# Side chains at the interface of a minibinder and alkyl hydroperoxide reductase protein F

A tyrosine stands out on one helix of the target site, offering both an aromatic ring and a hydroxyl beside a largely hydrophobic surface. The target is bacterial alkyl hydroperoxide reductase protein F, and its partner is a 93-residue minibinder. All structures here are predicted, and each substitution's effect is computed from the modelled interface rather than measured.

Target segment: MLDTNMKTQLRAYLEKLTKPVELIATLDDSAKSAEIKELLTEIAELSEKVTFKEDNTLAVRKPSFLITNPGSHQGPRFCRFSAGS

Starting binder: MKKGELEEFTKEDKEYYNNQKKLMKKFLGRLDEDPDKLEKEFTKEFNKGKKKYKKLIKEKRKKGEPTISKKKEEKFLAMMDILAALTIIQIMN

Computed backbone of the complex, before any changes:
């Protein structure tokens, strides 16, 4: 999904993280949700400080995800993809 | 794959990536400033660049010029949004 050059640049950016980060997805069984899961999993594989989780109990639009620090509820939330899904 | 769609990023896609990366690096060098003010300014500038890029790709498709697929664009934009969110988390912490 991501090309090699972009993965290298993303990996270098993620190395600068000073705190752990969680990618928390809320997904259904749609093809779009499967694509989101693949993307977020791929990003989490680039850094030991980034963890992918699913929490399908949240009352939010599916698919969606949020990015936050563990144990914190502060941070940007993405209730839908920016590409107009 | 639709007519006029590419498997590889074009010049315009790479420019968006590079411009937004420069923006993130600039703001990460300003972490001694007021976090709330810095976050609002970063978000404004990031969204401005994103809107400009989305408009450019839309116009290229309208003219029949080669672009990445809509599926690839969606994933690319999501990746860039994640990088922006990571920058925001560092600003607010």
């Amino acid at each position: 999904m991501l090309d090699t050059n972009m993965k290298t640049q993303l990996r270098a950016y993620l190395e600068k993280l000073t705190k752990p980060v969680e990618l928390i997805a809320t997904l259904d069984d749609s093809a779009k949700s499967a694509e989101i899961k693949e993307l977020l999993t791929e990003i989490a594989e680039l850094s030991e400080k980034v963890t992918f989780k699913e929490d399908n109990t949240l009352a939010v639009r599916k698919p969606s995800f949020l990015i936050t620090n563990p144990g914190s509820h502060q941070g940007p939330r993405f209730c839908r993809f920016s590409a107009g899904s | 794959m639709k007519k006029g769609e590419l498997e590889e990023f074009t010049k315009e896609d790479k420019e968006y990536y590079n411009n937004q990366k420069k923006l993130m690096k600039k703001f990460l060098g300003r972490l001694d400033e007021d976090p709330d003010k810095l976050e609002k300014e970063f978000t404004k500038e990031f969204n401005k660049g994103k809107k400009k890029y989305k408009k450019l790709i839309k116009e290229k498709r309208k003219k029949g010029e080669p672009t990445i697929s809509k599926k690839k664009e969606e994933k690319f934009l999501a990746m860039m949004d994640i990088l922006a969110a990571l920058t925001i988390i560092q600003i607010m912490n």

The tyrosine is target Y13. The starting binder meets the site mainly through helix 3, with additional contacts from helix 1 and loops. Each mutant is made from, and compared with, the best design so far.

## 1. E74I/I89Y

Problem: What does E74I/I89Y, in helix 3, do to the starting design?

Solution: Computed binding stays about level, so neither substitution is kept. I74 removes a negative charge near target E35 but makes little contact. Y89 retains packing on target I67, trades P76 for V21 and T68, and hydrogen-bonds to N69, which loses its bond to binder N93. Gains and losses may cancel.

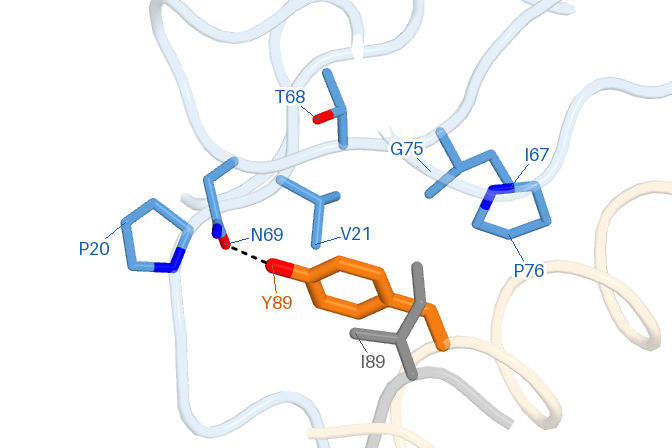
I89Y, with the old side chain gray, the new one orange, and target residues including V21, I67 and N69 blue. The close-ups each come from a single predicted structure, whose polar contacts are dashed; the text goes by what most predictions agree on, which may be fewer bonds.

## 2. E74K

Problem: How does the charge reversal E74K fare?

Solution: There is no real change in computed binding, and the starting design stays. Glutamate sits near target E35, whereas lysine sits near target K32. With both charges nearby, the substitution probably exchanges one repulsion for another.

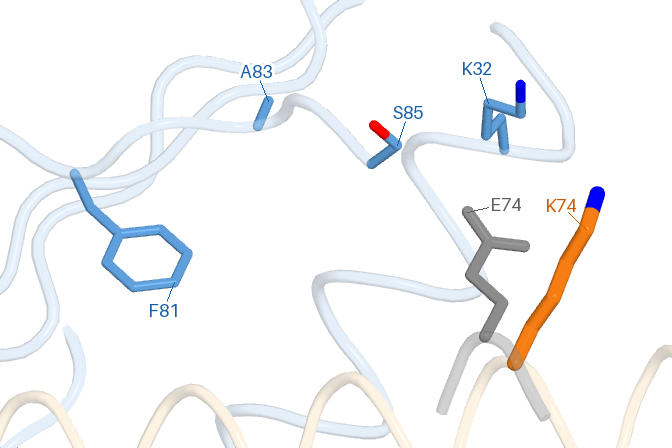
E74K beside target K32, F81 and A83.

## 3. L77F

Problem: L77F puts an aromatic ring on helix 3. What follows?

Solution: Computed binding holds steady, and L77 is retained. Leucine rests against target A83, while phenylalanine finds no lasting partner, suggesting that this contact contributes little.

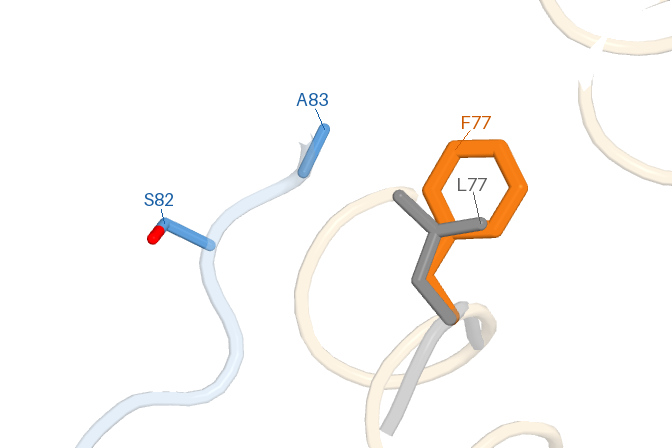
L77F near target S82 and A83.

## 4. L86I

Problem: What happens when L86I moves a side-chain branch in helix 3?

Solution: Computed binding goes up, making this the best design so far. Leucine touches target Y13 and V21; isoleucine touches L17 and V21. Elsewhere, binder F9 gains target L2, and binder Y17 packs against target M6 and hydrogen-bonds to its backbone, though some helix 3 contacts disappear. The two side chains are equal in size, so shape is the likely cause.

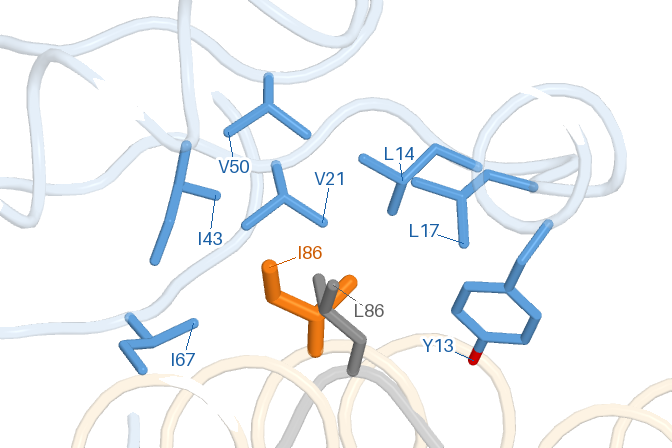
L86I among target Y13, L17 and V21.

## 5. A78F/T87Y

Problem: With I86 in place, what comes of adding rings to helix 3 through A78F/T87Y?

Solution: Computed binding goes down, and the pair is dropped. Alanine touches only target F81, while phenylalanine also reaches L39, L40, I43 and F65. At binder position 87, a hydrogen bond to target Y13 gives way to packing. The binder shifts, and its Y17 loses target M6. Added bulk may unseat it, but neither ring is tested alone.

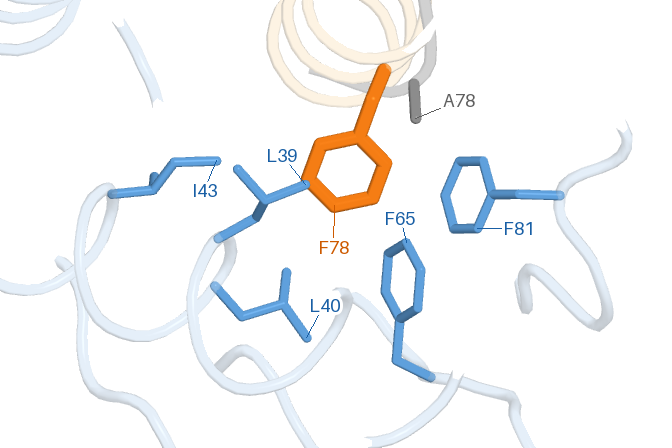
A78F with target L39, L40, I43, F65 and F81.

## 6. F9V/I86V

Problem: F9V/I86V shortens side chains in a loop and helix 3. Which way does the prediction go?

Solution: The pair brings computed binding down and is discarded. V86 still meets target L17 and V21, but V9 loses the phenylalanine's hold on target L2 and M6. That lost hydrophobic cover is a plausible cause, although the smaller residue at 86 could contribute.

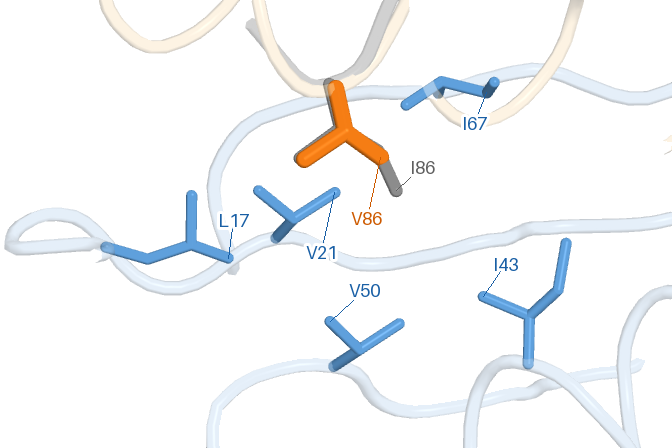
I86V near target L17, V21 and I43.

## 7. M24I/M79N

Problem: What is the effect of replacing methionines in helices 1 and 3 with M24I/M79N?

Solution: Computed binding goes far down, so both methionines stay. Beforehand, M24 lies against target Y13, and M79 against target L2, L39 and I43. The mutant cannot be placed reliably, leaving its contacts unknown. Burying a polar amide among hydrocarbons is probably costly, but M24I may share the responsibility.

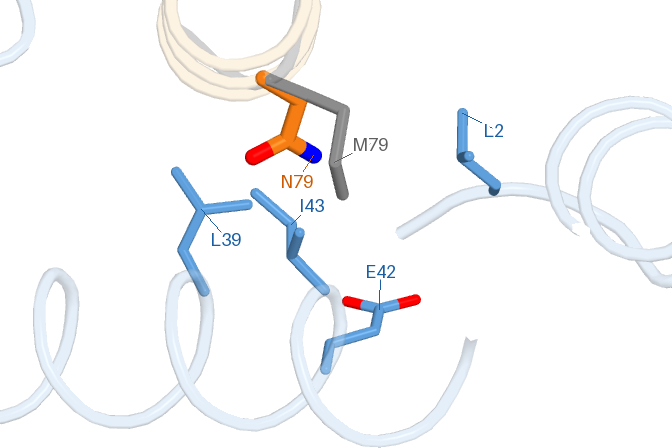
M79N laid onto the earlier design's pose, with target L2, L39, E42 and I43.

## 8. I86W

Problem: How does the design respond to tryptophan in I86W?

Solution: Computed binding falls sharply, and I86 remains. Tryptophan touches target L17 and V21, as isoleucine does, but the binder moves. Its F9 leaves target L2, and its Y17 and K21 lose hydrogen bonds to target M6 and Q9. The indole appears too large to fit without disturbing distant contacts.

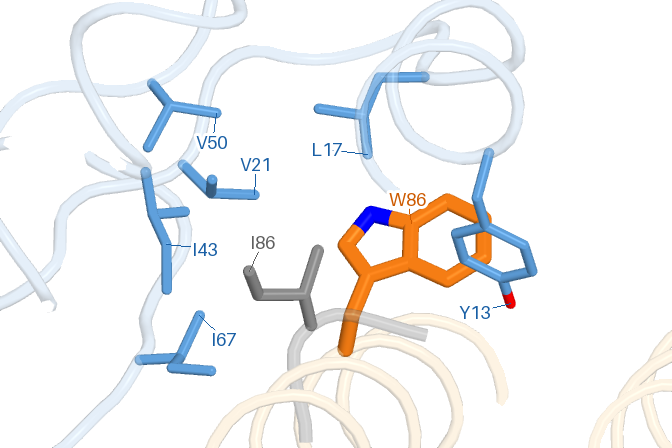
I86W among target Y13, L17, V21 and I67.

## 9. M24V

Problem: What does M24V, in helix 1, do?

Solution: It sends computed binding down and is not kept. Both side chains contact target Y13, so the contacts offer no clear explanation. Flexible methionine may cover the ring better, and valine is generally less suited to a helix.

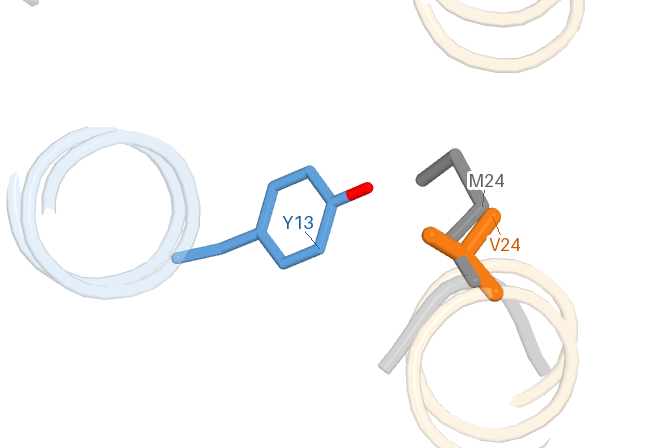
M24V beside target Y13.

## 10. L31P/N93I

Problem: L31P/N93I changes two binder loop positions. What is the result?

Solution: Computed binding goes down, and the mutant is set aside. P31 loses leucine's faint contact with target T18. I93 keeps packing against target K19, adds a backbone hydrogen bond to it and reaches N69. Farther away, binder F9 and F76 lose target L2. Proline may distort its loop, but the two effects cannot be separated.

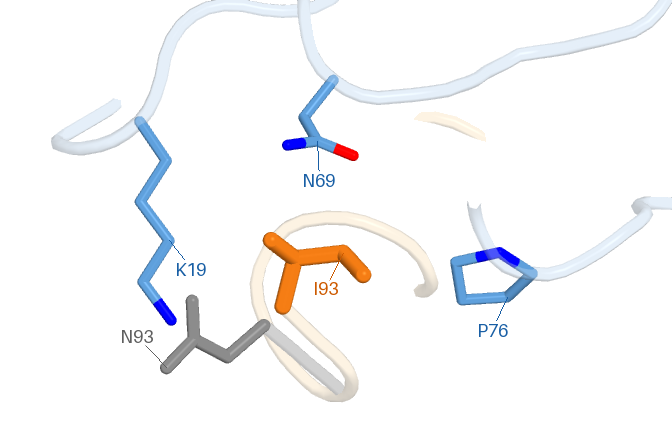
N93I near target K19, N69 and P76.

## 11. L28V/I86W

Problem: What happens when L28V/I86W pairs a smaller helix 1 residue with a larger helix 3 residue?

Solution: Computed binding drops steeply, and neither is adopted. V28 gives up leucine's contacts with target Y13 and K16. W86 reaches target L14 as well as L17 and V21, and the binder shifts again. Since I86W alone causes a large drop, it could account for this one.

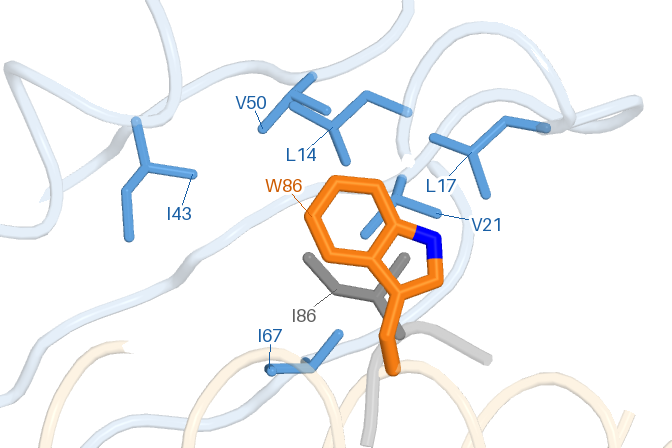
I86W with target L14, L17 and V21.

## 12. K25I/A78M

Problem: How does K25I/A78M, spanning helices 1 and 3, compare?

Solution: Computed binding goes up, and both substitutions join I86 in the best design so far. I25 keeps lysine's packing against target K16 without the like charge, though it no longer touches Y13. M78 extends alanine's contact with target F81 to I36 and L39. Charge relief and flexible hydrophobic filling are both plausible, and neither is isolated. Binder E74 and K75 also gain salt bridges to target K32 and E38, respectively.

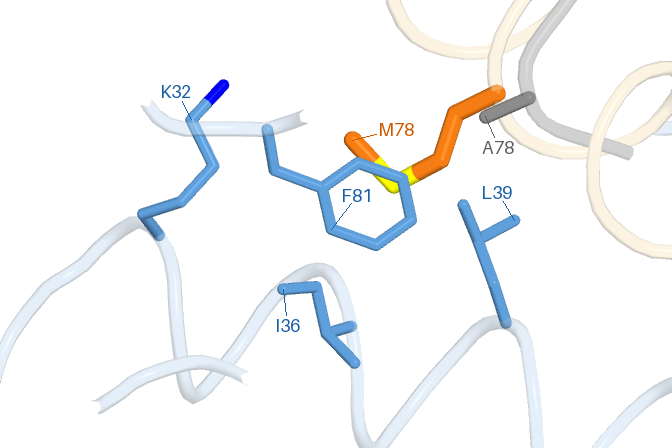
A78M among target K32, I36, L39 and F81.

## 13. E74N/I86L

Problem: E74N/I86L removes a charge and restores the starting leucine. What follows?

Solution: The mutant takes computed binding down and is left behind. N74 loses the salt bridge to target K32, while L86 keeps target V21 but loses L17. This agrees with the earlier preference for isoleucine, although the missing salt bridge may matter too.

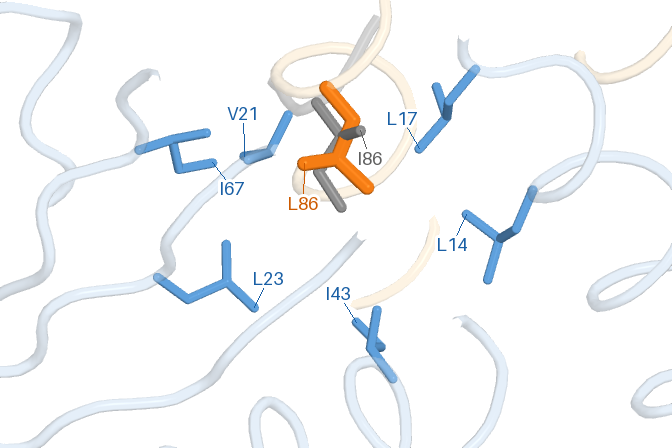
I86L near target L17, V21 and L23.

## 14. I82V

Problem: What does trimming one carbon from helix 3 with I82V do?

Solution: Computed binding is essentially unchanged, so I82 stays. Valine keeps target I43 and F65 and exchanges L39 for I67. This hydrophobic patch seems to accept either branched side chain.

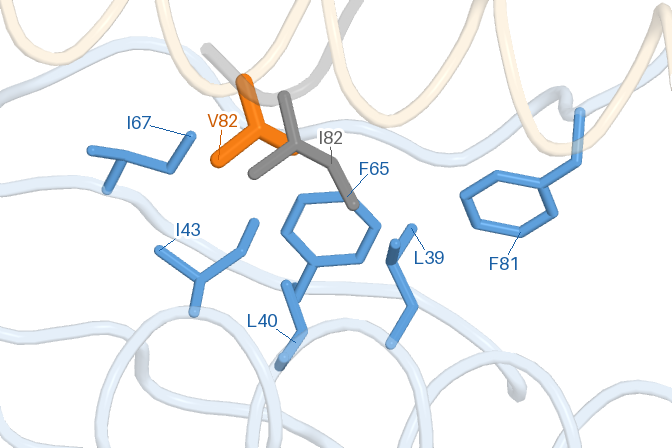
I82V with target L39, I43, F65 and I67.

## 15. I82H/I86Q

Problem: How does the polar pair I82H/I86Q fare in helix 3?

Solution: Computed binding plunges, and both isoleucines are retained. I82 ordinarily meets target L39, I43 and F65, and I86 meets target L17 and V21. No trustworthy arrangement emerges for the mutant. Its polar groups would probably shed water without finding good hydrogen-bond partners on this surface.

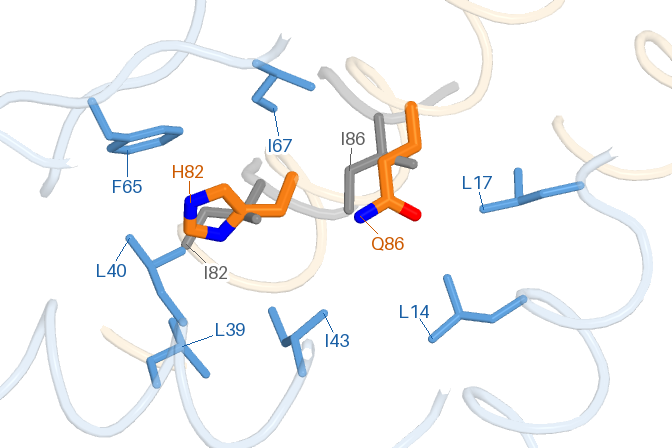
I82H/I86Q with target L17, L39, I43 and F65.

## 16. Y17R/Q90M

Problem: What comes of Y17R/Q90M, in binder helices 1 and 3?

Solution: Computed binding goes down a long way, and the pair is rejected. Binder Y17 packs against target M6 and Q9 and hydrogen-bonds to the backbone of M6 and L10; arginine only grazes Q9. M90 touches target K16 and L17 but loses glutamine's bonds to the backbone of T18 and K19. Either loss of polar anchoring could explain the fall.

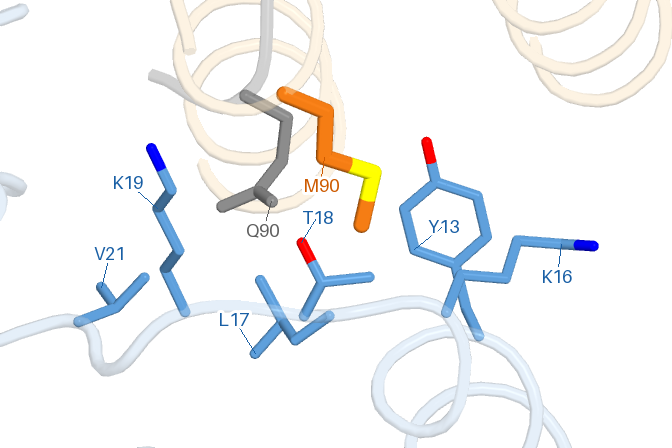
Q90M beside target K16, L17, T18 and K19.

## 17. N93Q

Problem: N93Q lengthens the binder's last side chain. What is the effect?

Solution: Computed binding scarcely moves, and N93 stays. A hydrogen bond to target K19 becomes a packing contact. The chain end may be mobile enough to accommodate either amide.

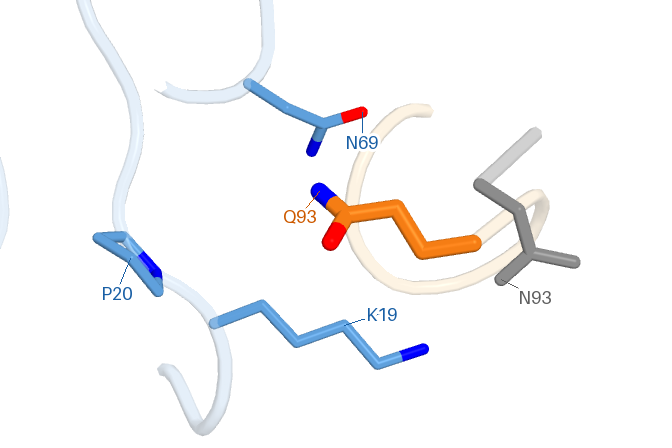
N93Q near target K19, P20 and N69.

## 18. K21I

Problem: What happens when K21I replaces a charged residue in helix 1?

Solution: Computed binding rises, giving a new best design so far. Lysine touches and hydrogen-bonds to target Q9; isoleucine packs against both Q9 and Y13. Binder N18 now hydrogen-bonds to target Q9, so the design seems to gain cover for the tyrosine while keeping that glutamine satisfied.

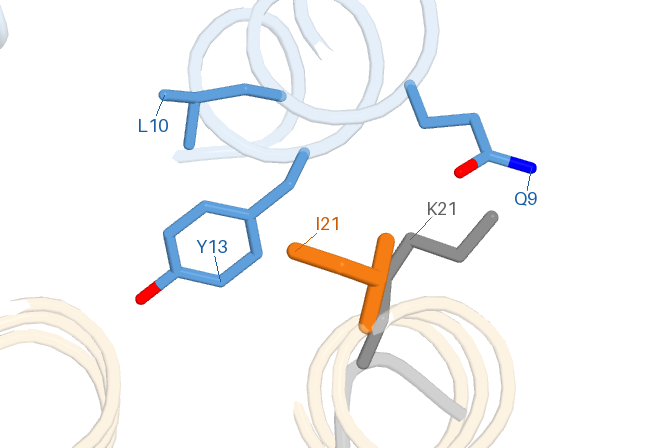
K21I with target Q9, L10 and Y13.

## 19. N18S/Q90N

Problem: How does the design respond when N18S/Q90N shortens two polar side chains?

Solution: Computed binding remains about the same, and neither is carried forward. S18 preserves the hydrogen bond to target Q9. N90 loses packing against target K19 but keeps L17 and the bonds to T18 and the K19 backbone. Hydrogen bonding appears to matter more here than exact length.

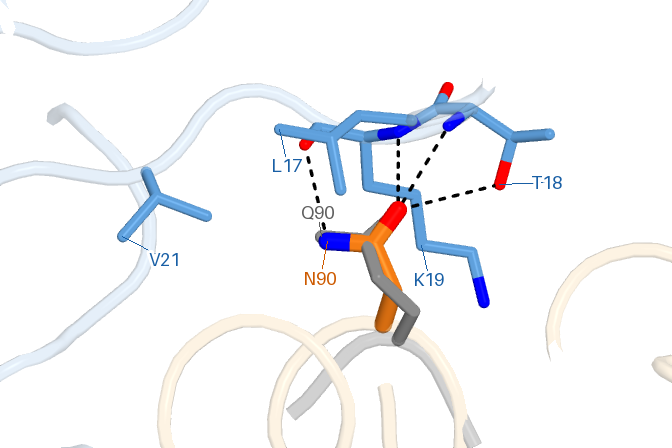
Q90N beside target L17, T18 and K19.

## The resulting design

The overall best is mutant 18, which carries K21I/K25I/A78M/L86I. Its computed binding is far above that of the start.

Final binder: MKKGELEEFTKEDKEYYNNQIKLMIKFLGRLDEDPDKLEKEFTKEFNKGKKKYKKLIKEKRKKGEPTISKKKEEKFLMMMDILAAITIIQIMN

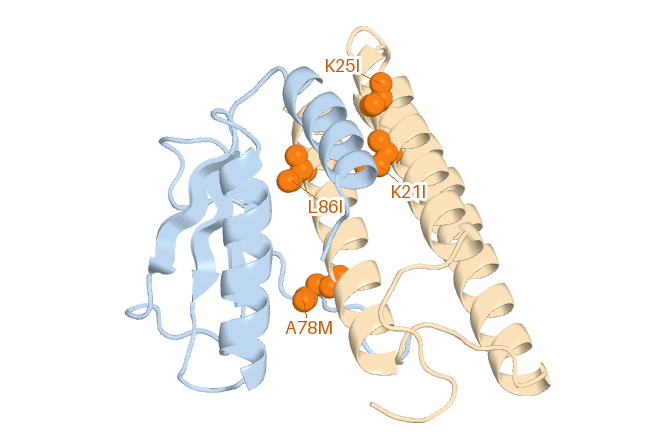
The whole final complex, with the target pale blue, the binder pale orange and side chains that differ from the start as orange spheres.

## What this target wants from a binder

The predictions favor a hydrophobic face on binder helix 3, with M78, M79 and I82 against the target patch around L39, I43, F65 and F81. Position 82 also accepts valine. At 86, facing target L17 and V21, isoleucine does better than leucine and far better than tryptophan.

On helix 1, they favor nonpolar I21, M24, I25 and L28 around target Y13 and K16, with single substitutions supporting I21 and M24. At the flanks, they favor side chains that hydrogen-bond to target backbone: tyrosine at 17, and glutamine or asparagine at 90. Some variation is tolerated at 18, 74, 77, 89 and 93.

The clearest things to avoid are tryptophan at 86 and valine at 24. Paired substitutions also argue, less directly, against polar residues at 79, 82 and 86, rings at both 78 and 87, a shortened F9, proline at 31 with isoleucine at 93, and giving up the hydrogen bonds from 17 and 90.